# A minibinder at the surface of UPF0225 protein E1261_15565

Target, the bacterial protein E1261_15565 or a domain of it: MLSARCPCGLPATYADCCGALHDGRRTASTAEQLMRSRYSAFVVGDTAYLLRTWHSTTRPPLLELSPNIRWTGLEILATTDGTAFHTEGTVSFRATYRGGSQQENSHFTREHGEWTYVAPAS

Starting binder, 93 residues: MSLEEFSRSLLERLRYYQRNAPLGFKMMWAISIALRDAYKAKSLEEAREALRKLIRFFEKHIEEAPDPEIAREILEDLKEFLETGKISPFKLQ

A model of the two together, with the target as the first chain:
């Protein structure tokens, strides 16, 4: 895992990319970075990371992930706002899995200074 | 059925589906909201409304699920639970 390419698709190892966010060495500077790190968390099964980066108003009390989806890739399609200088943003993406893909436009906002996932945007 | 019995049964069912079904992001989000709403519910009607919202979301988005047939089975189970209050095991196909 540490020497493997990050699941998020950036040209870096997991350890030096999303792994640094998962283990607390860094926090996301942008909504896109948060989205990529959450996708990687779905891939590696890091439910604790998913919960702590979930906006408090939409966070479930517990989370379980099914092993029945084999995620194979991530493509960022578009963003609105979500920069280091914004407090809200959206990220539209396509996540691929064995047998298909899913698209979502996700809404993010800062909570206590940190980017969090809120909900699908329409 | 009491609020406590309804909410416990609903939470158990939704956790089962999260663990065992290929839900994808939208259905996972919807279940997560229903879990939160049912967990916070202060009356049976609030808990039932959380389930109704989940049912409506599934009805609207079912063809977007990674496996729509499994999503339909979940939808049918949730509708039956809402209507009858009876606990029955979900069978994944």
């Amino acid at each position: 895992m540490l020497s493997a390419r990050c699941p998020c698709g950036l040209p870096a190892t997991y350890a030096d990319c999303c792994g640094a966010l998962h283990d607390g060495r860094r926090t996301a500077s942008t909504a896109e970075q948060l989205m990529r790190s959450r996708y990687s968390a779905f891939v590696v099964g890091d439910t604790a990371y998913l919960l702590r980066t979930w906006h408090s108003t939409t966070r479930p009390p517990l989370l379980e992930l099914s092993p029945n989806i084999r995620w194979t890739g991530l493509e960022i399609l578009a963003t609105t706002d979500g920069t280091a200088f914004h407090t809200e943003g959206t990220v539209s993406f396509r996540a691929t899995y064995r047998g298909g893909s899913q698209q979502e436009n996700s809404h993010f906002t800062r909570e206590h200074g940190e980017w969090t996932y809120v909900a699908p945007a329409s | 059925m009491s609020l406590e019995e309804f909410s416990r049964s609903l939470l158990e069912r939704l956790r089962y589906y999260q663990r065992n079904a290929p839900l994808g992001f939208k259905m996972m989000w919807a279940i997560s909201i229903a879990l939160r709403d049912a967990y916070k519910a202060k009356s049976l009607e609030e808990a039932r409304e959380a389930l109704r919202k989940l049912i409506r979301f599934f009805e609207k988005h079912i063809e977007e699920a990674p496996d729509p047939e499994i999503a339909r089975e979940i939808l049918e189970d949730l509708k039956e639970f809402l209507e009858t209050g009876k606990i029955s095991p979900f069978k994944l196909q």

The site combines an aromatic patch around target F42, W71 and F93, a nonpolar surface at target Y117, A119 and P120, and a long loop running from target W54 to W71. The binder's second helix lies across both surfaces and the early part of the loop. Its first helix meets the loop farther along, where binder R15 and R19 form salt bridges with target E64.

All structures and binding effects described here are computed predictions, not experimental findings. Each design is made from, and compared with, the best sequence so far, called the parent sequence.

## Design 1: F25R/L35M

Predicted binding deteriorates sharply after F25R/L35M. In the parent, F25 of the second helix nestles among target F42, W71, F93 and A95, while binder L35 rests on target P61. The variant cannot be placed reliably. Burying a charge in the aromatic patch is the likeliest cause, although the two changes are not separated.

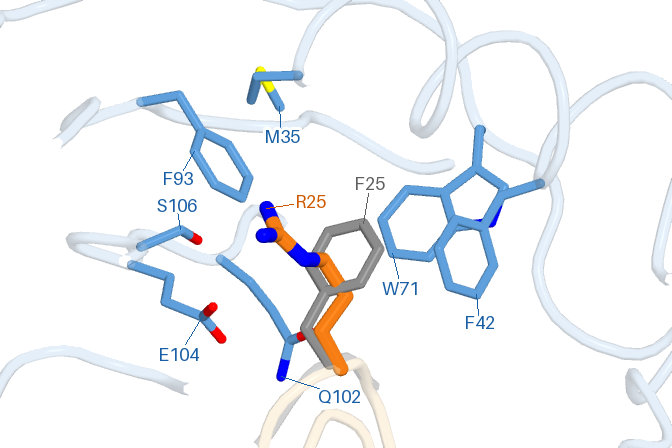
F25R laid onto the parent's pose, with the old side chain gray, the new one orange, and target residues including F42, W71 and F93 blue. In every panel, a dashed line is a polar contact in that particular model; the text follows the consensus of the predictions, so the two can differ.

## Design 2: N20R/K26H

Compared with the parent sequence, N20R/K26H shows a large loss of predicted affinity. Binder N20, ending the first helix, only grazes target S66 and N68, and binder K26 in the second helix only grazes target E104. No dependable complex emerges, and such faint contacts do little to explain why.

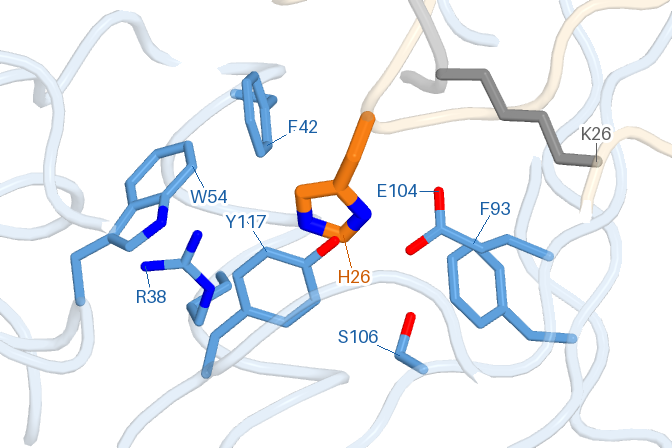
K26H, with target residues including F93, E104 and Y117.

## Design 3: L35Q

The L35Q variant is predicted to underperform the parent sequence, and its position on the target is uncertain. Leucine offers a nonpolar face to the ring of target P61, for which a polar amide is probably a poor substitute.

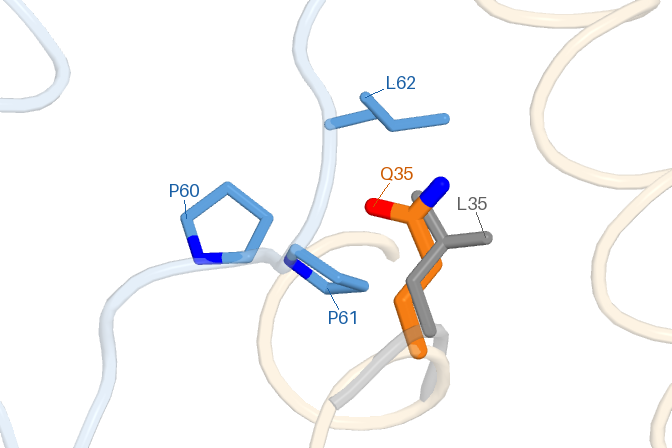
L35Q, with target P60, P61 and L62.

## Design 4: G24M

Modelled binding weakens after G24M. Binder G24 lies in the loop before the second helix, just within reach of target I69 and Q102. The variant has no well-defined binding mode. Methionine may crowd the turn or disfavor a backbone shape that glycine allows.

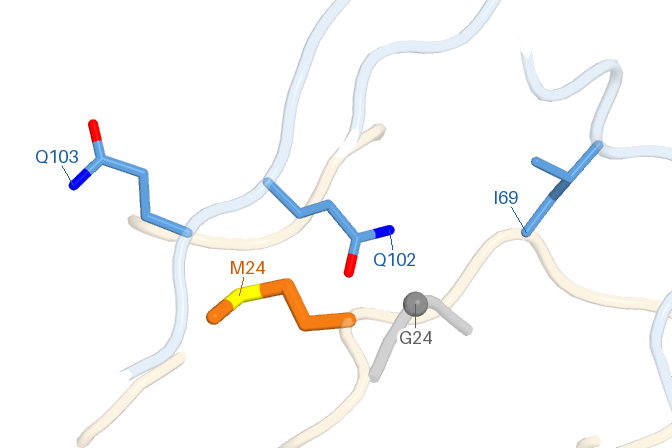
G24M, with target I69, Q102 and Q103.

## Design 5: S32T

Relative to the parent sequence, S32T brings a large loss of computed affinity. Binder S32, midway along the second helix, fits against target W54 and P60. Threonine keeps the hydroxyl but adds a methyl branch, and the binder no longer docks convincingly, which suggests a closely fitted spot.

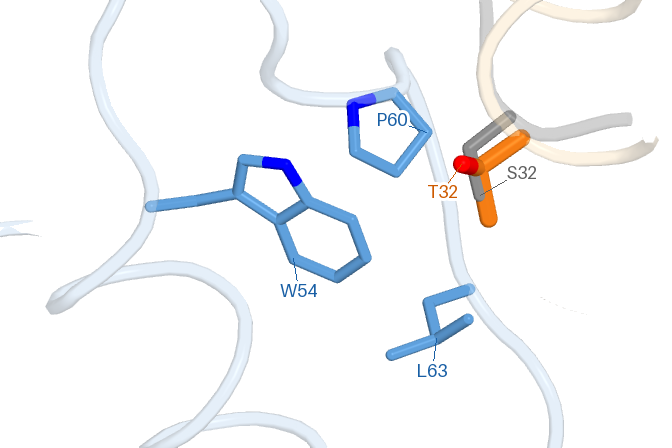
S32T, with target W54, P60 and L63.

## Design 6: M28Q/R36H

The M28Q/R36H variant falls far short of the parent sequence in predicted binding. On the parent's second helix, M28 touches target L63, while R36 lies along target T57, T58 and R59 and hydrogen-bonds to the T57 backbone. The new complex is uncertain. Either the added polarity at 28 or the shorter reach at 36 could be responsible.

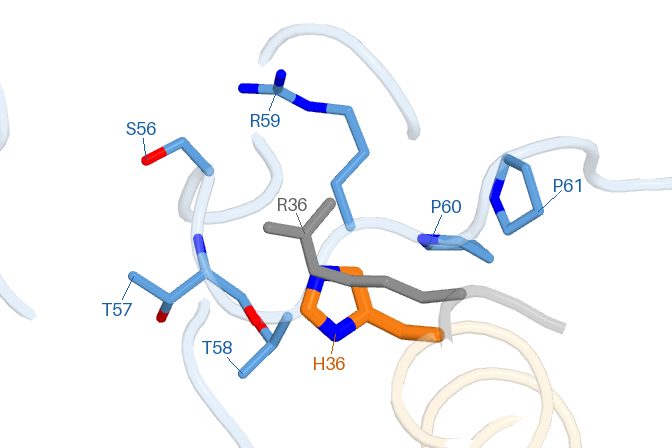
R36H, with the target loop from S56 to P61.

## Design 7: N20H

Predicted binding improves after N20H, and the change enters the parent sequence. Where asparagine merely brushes target S66 and N68, binder H20 makes a hydrogen bond to N68. The bond comes from the binder's backbone, so any help from the histidine ring is probably indirect.

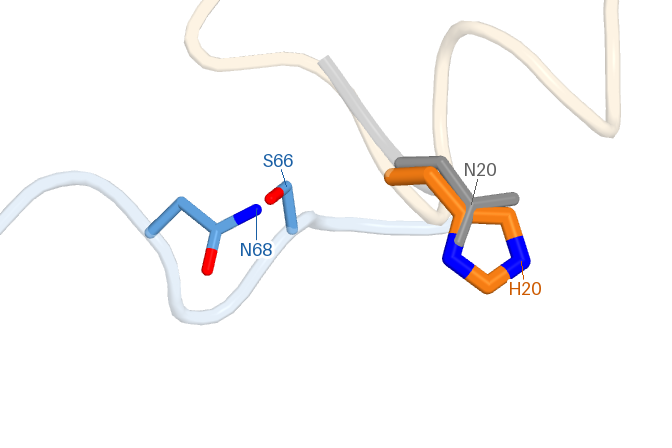
N20H, with target S66 and N68.

## Design 8: W29F

Against the parent sequence, W29F shows a gain in predicted affinity, and it is carried forward. Binder W29, on the second helix, covers target Y117, A119 and P120 and hydrogen-bonds to the backbone of target V118. Phenylalanine gives up that bond, keeps the packing and also reaches target T58. The fit of the ring appears to matter more than the polar contact.

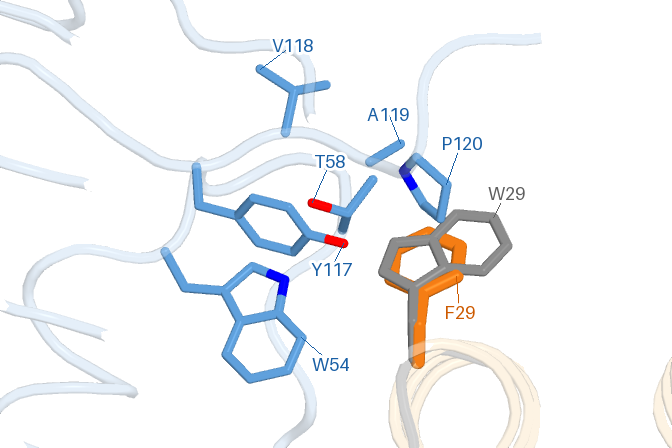
W29F, with target W54, T58 and Y117 through P120.

## Design 9: Q18S/K26H

The Q18S/K26H variant is expected to bind far less well than the parent sequence. Binder Q18, on the first helix, lies against target L63 and E64 and hydrogen-bonds to the target backbone at E64 and S66. The variant finds no reliable placement. Serine is probably too short to preserve the packing, but the replacement of binder K26 near target E104 could equally account for the loss.

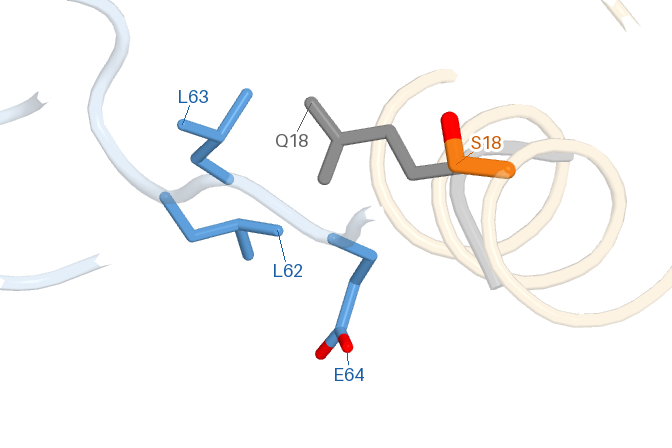
Q18S, with target L62, L63 and E64.

## Design 10: G24Q/R36N

Computed binding deteriorates greatly after G24Q/R36N, leaving the bound arrangement unresolved. The binder loses both its loop glycine and the long arginine that reaches target T57 and T58. Strain in the turn and a missing hydrogen bond to the T57 backbone are both plausible causes.

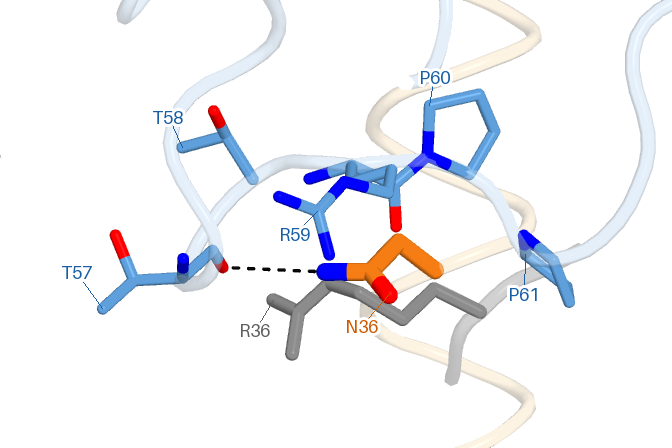
R36N, with the target loop from T57 to P61.

## Design 11: K26H

Compared with the parent sequence, K26H alone shows a large loss of predicted affinity. Histidine actually touches more of the target, meeting E104 and hydrogen-bonding to the Q103 backbone. Elsewhere, however, binder F29 parts from target T58, and binder P66 from target Q102. The local gain may cost the wider fit, and lysine's attraction to the acidic E104 may also be missed. This change could suffice to explain designs 2 and 9.

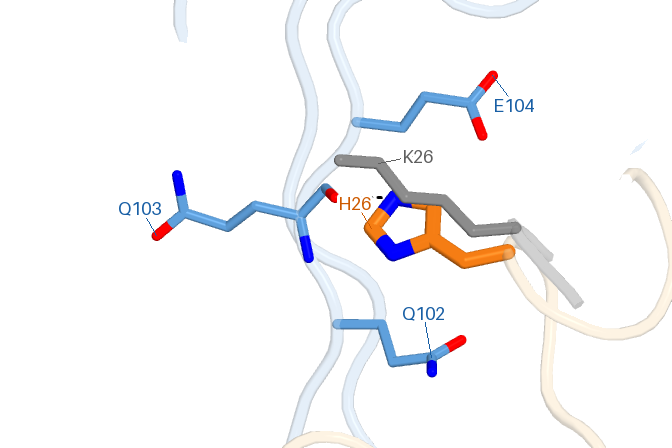
K26H, with target Q102, Q103 and E104.

## Design 12: S32A

The S32A variant's modelled binding is far poorer than that of the parent sequence. Alanine still meets target W54 and P60, although binder F29 loses touch with target T58. These contacts hardly explain so large a drop. Since threonine also fares badly, the position may need both serine's small size and its hydroxyl.

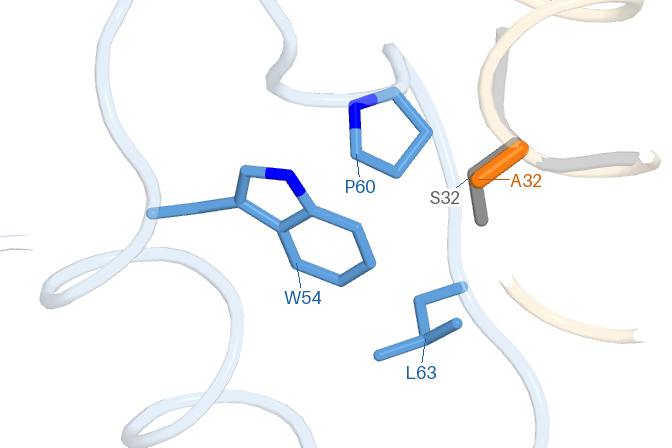
S32A, with target W54, P60 and L63.

## Design 13: H20N

Predicted binding remains comparable after H20N, and the parent sequence retains histidine. The restored asparagine makes the same backbone hydrogen bond to target N68. That bond therefore does not require histidine, whose earlier advantage is not evident now that binder F29 is present.

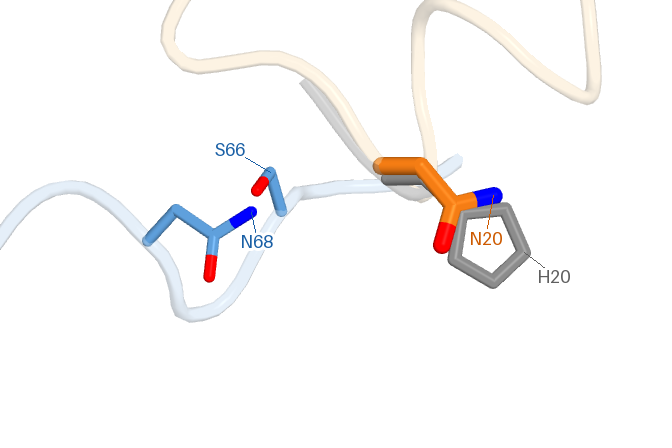
H20N, with target S66 and N68.

## Design 14: F29V

Relative to the parent sequence, F29V suffers a large loss of expected affinity. The binder's phenyl ring spans target T58, Y117, A119 and P120, and with valine no trustworthy complex is obtained. Valine is nonpolar too, but probably too short to cover this surface, and its branched shape is less suited to a helix.

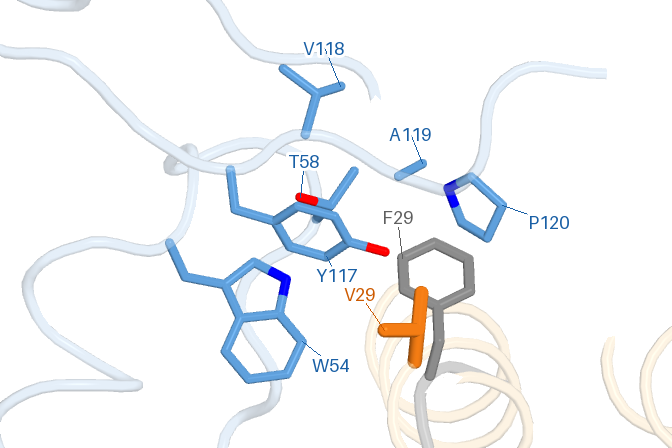
F29V, with target residues including T58, Y117, A119 and P120.

## Design 15: A21M/A65V

The A21M/A65V variant is predicted to underperform the parent sequence by a wide margin. Both changes lie in binder loops. M21, like alanine, only skims target S66, and V65 loses a faint contact with target Q102. That glutamine now packs against binder F25 instead of binder P66. These small shifts leave the loss largely unexplained, though bulkier side chains may distort the loops.

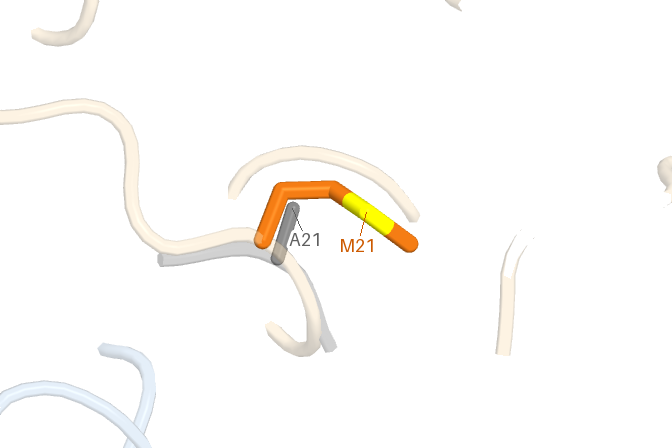
A21M, with no target residue near enough to be drawn.

## Design 16: Q18M/I33Q

Predicted binding improves greatly after Q18M/I33Q, and both changes are kept. Binder M18 gives up the hydrogen bond to the target E64 backbone, but retains the packing against target L63 and E64 and the backbone pairing with target S66. On the second helix, Q33 still touches target T58 and adds a hydrogen bond to its backbone, which isoleucine's side chain cannot make.

Binder R15 also gains packing against target E64, and binder F29 exchanges target T58 for W54. Methionine may suit the nonpolar stretch of the loop while glutamine secures an exposed backbone group, but neither change can be credited alone.

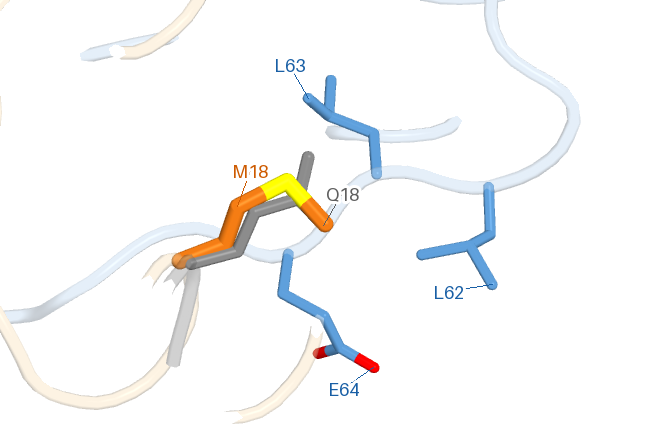
Q18M, with target L62, L63 and E64.

## The resulting binder

The best design overall is design 16, which carries Q18M/N20H/W29F/I33Q and is predicted to bind far better than the starting binder.

Final sequence: MSLEEFSRSLLERLRYYMRHAPLGFKMMFAISQALRDAYKAKSLEEAREALRKLIRFFEKHIEEAPDPEIAREILEDLKEFLETGKISPFKLQ

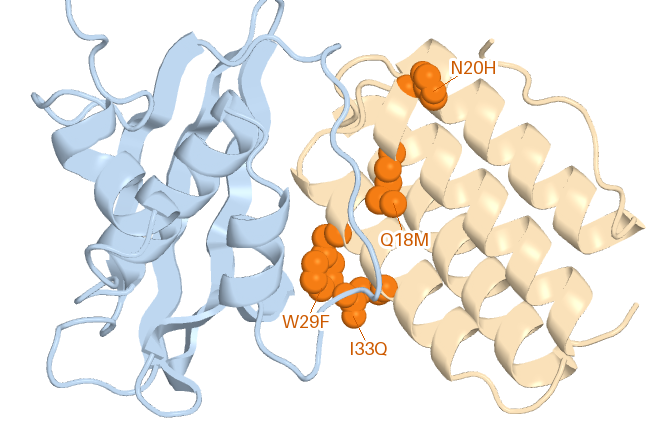
The final complex, with the target pale blue, the binder pale orange and the side chains changed from the start as orange spheres.

## What this target wants from a binder

The predictions favor a helix presenting two aromatic rings: F25 for the target patch of F42, W71, F93 and A95, and F29 for target W54, Y117, A119 and P120. At 29, phenylalanine is preferred to tryptophan and strongly to valine. On the same helix they favor lysine at 26, serine at 32 and nonpolar leucine at 35.

Along the target loop, the favored binder offers long polar side chains, Q33 and R36, to the backbone from target S56 to R59, and pairs R15 and R19 with target E64. Binder M18 lies against target L63 and E64, its support coming only in combination with Q33. Binder position 20 bonds through its backbone and accepts histidine or asparagine.

The predictions disfavor histidine at 26, threonine or alanine at 32, glutamine at 35 and bulk in place of G24. Paired changes also suggest, less firmly, avoiding a charge at 25, a polar residue at 28, shorter side chains at 18 and 36, and larger ones at loop positions 21 and 65.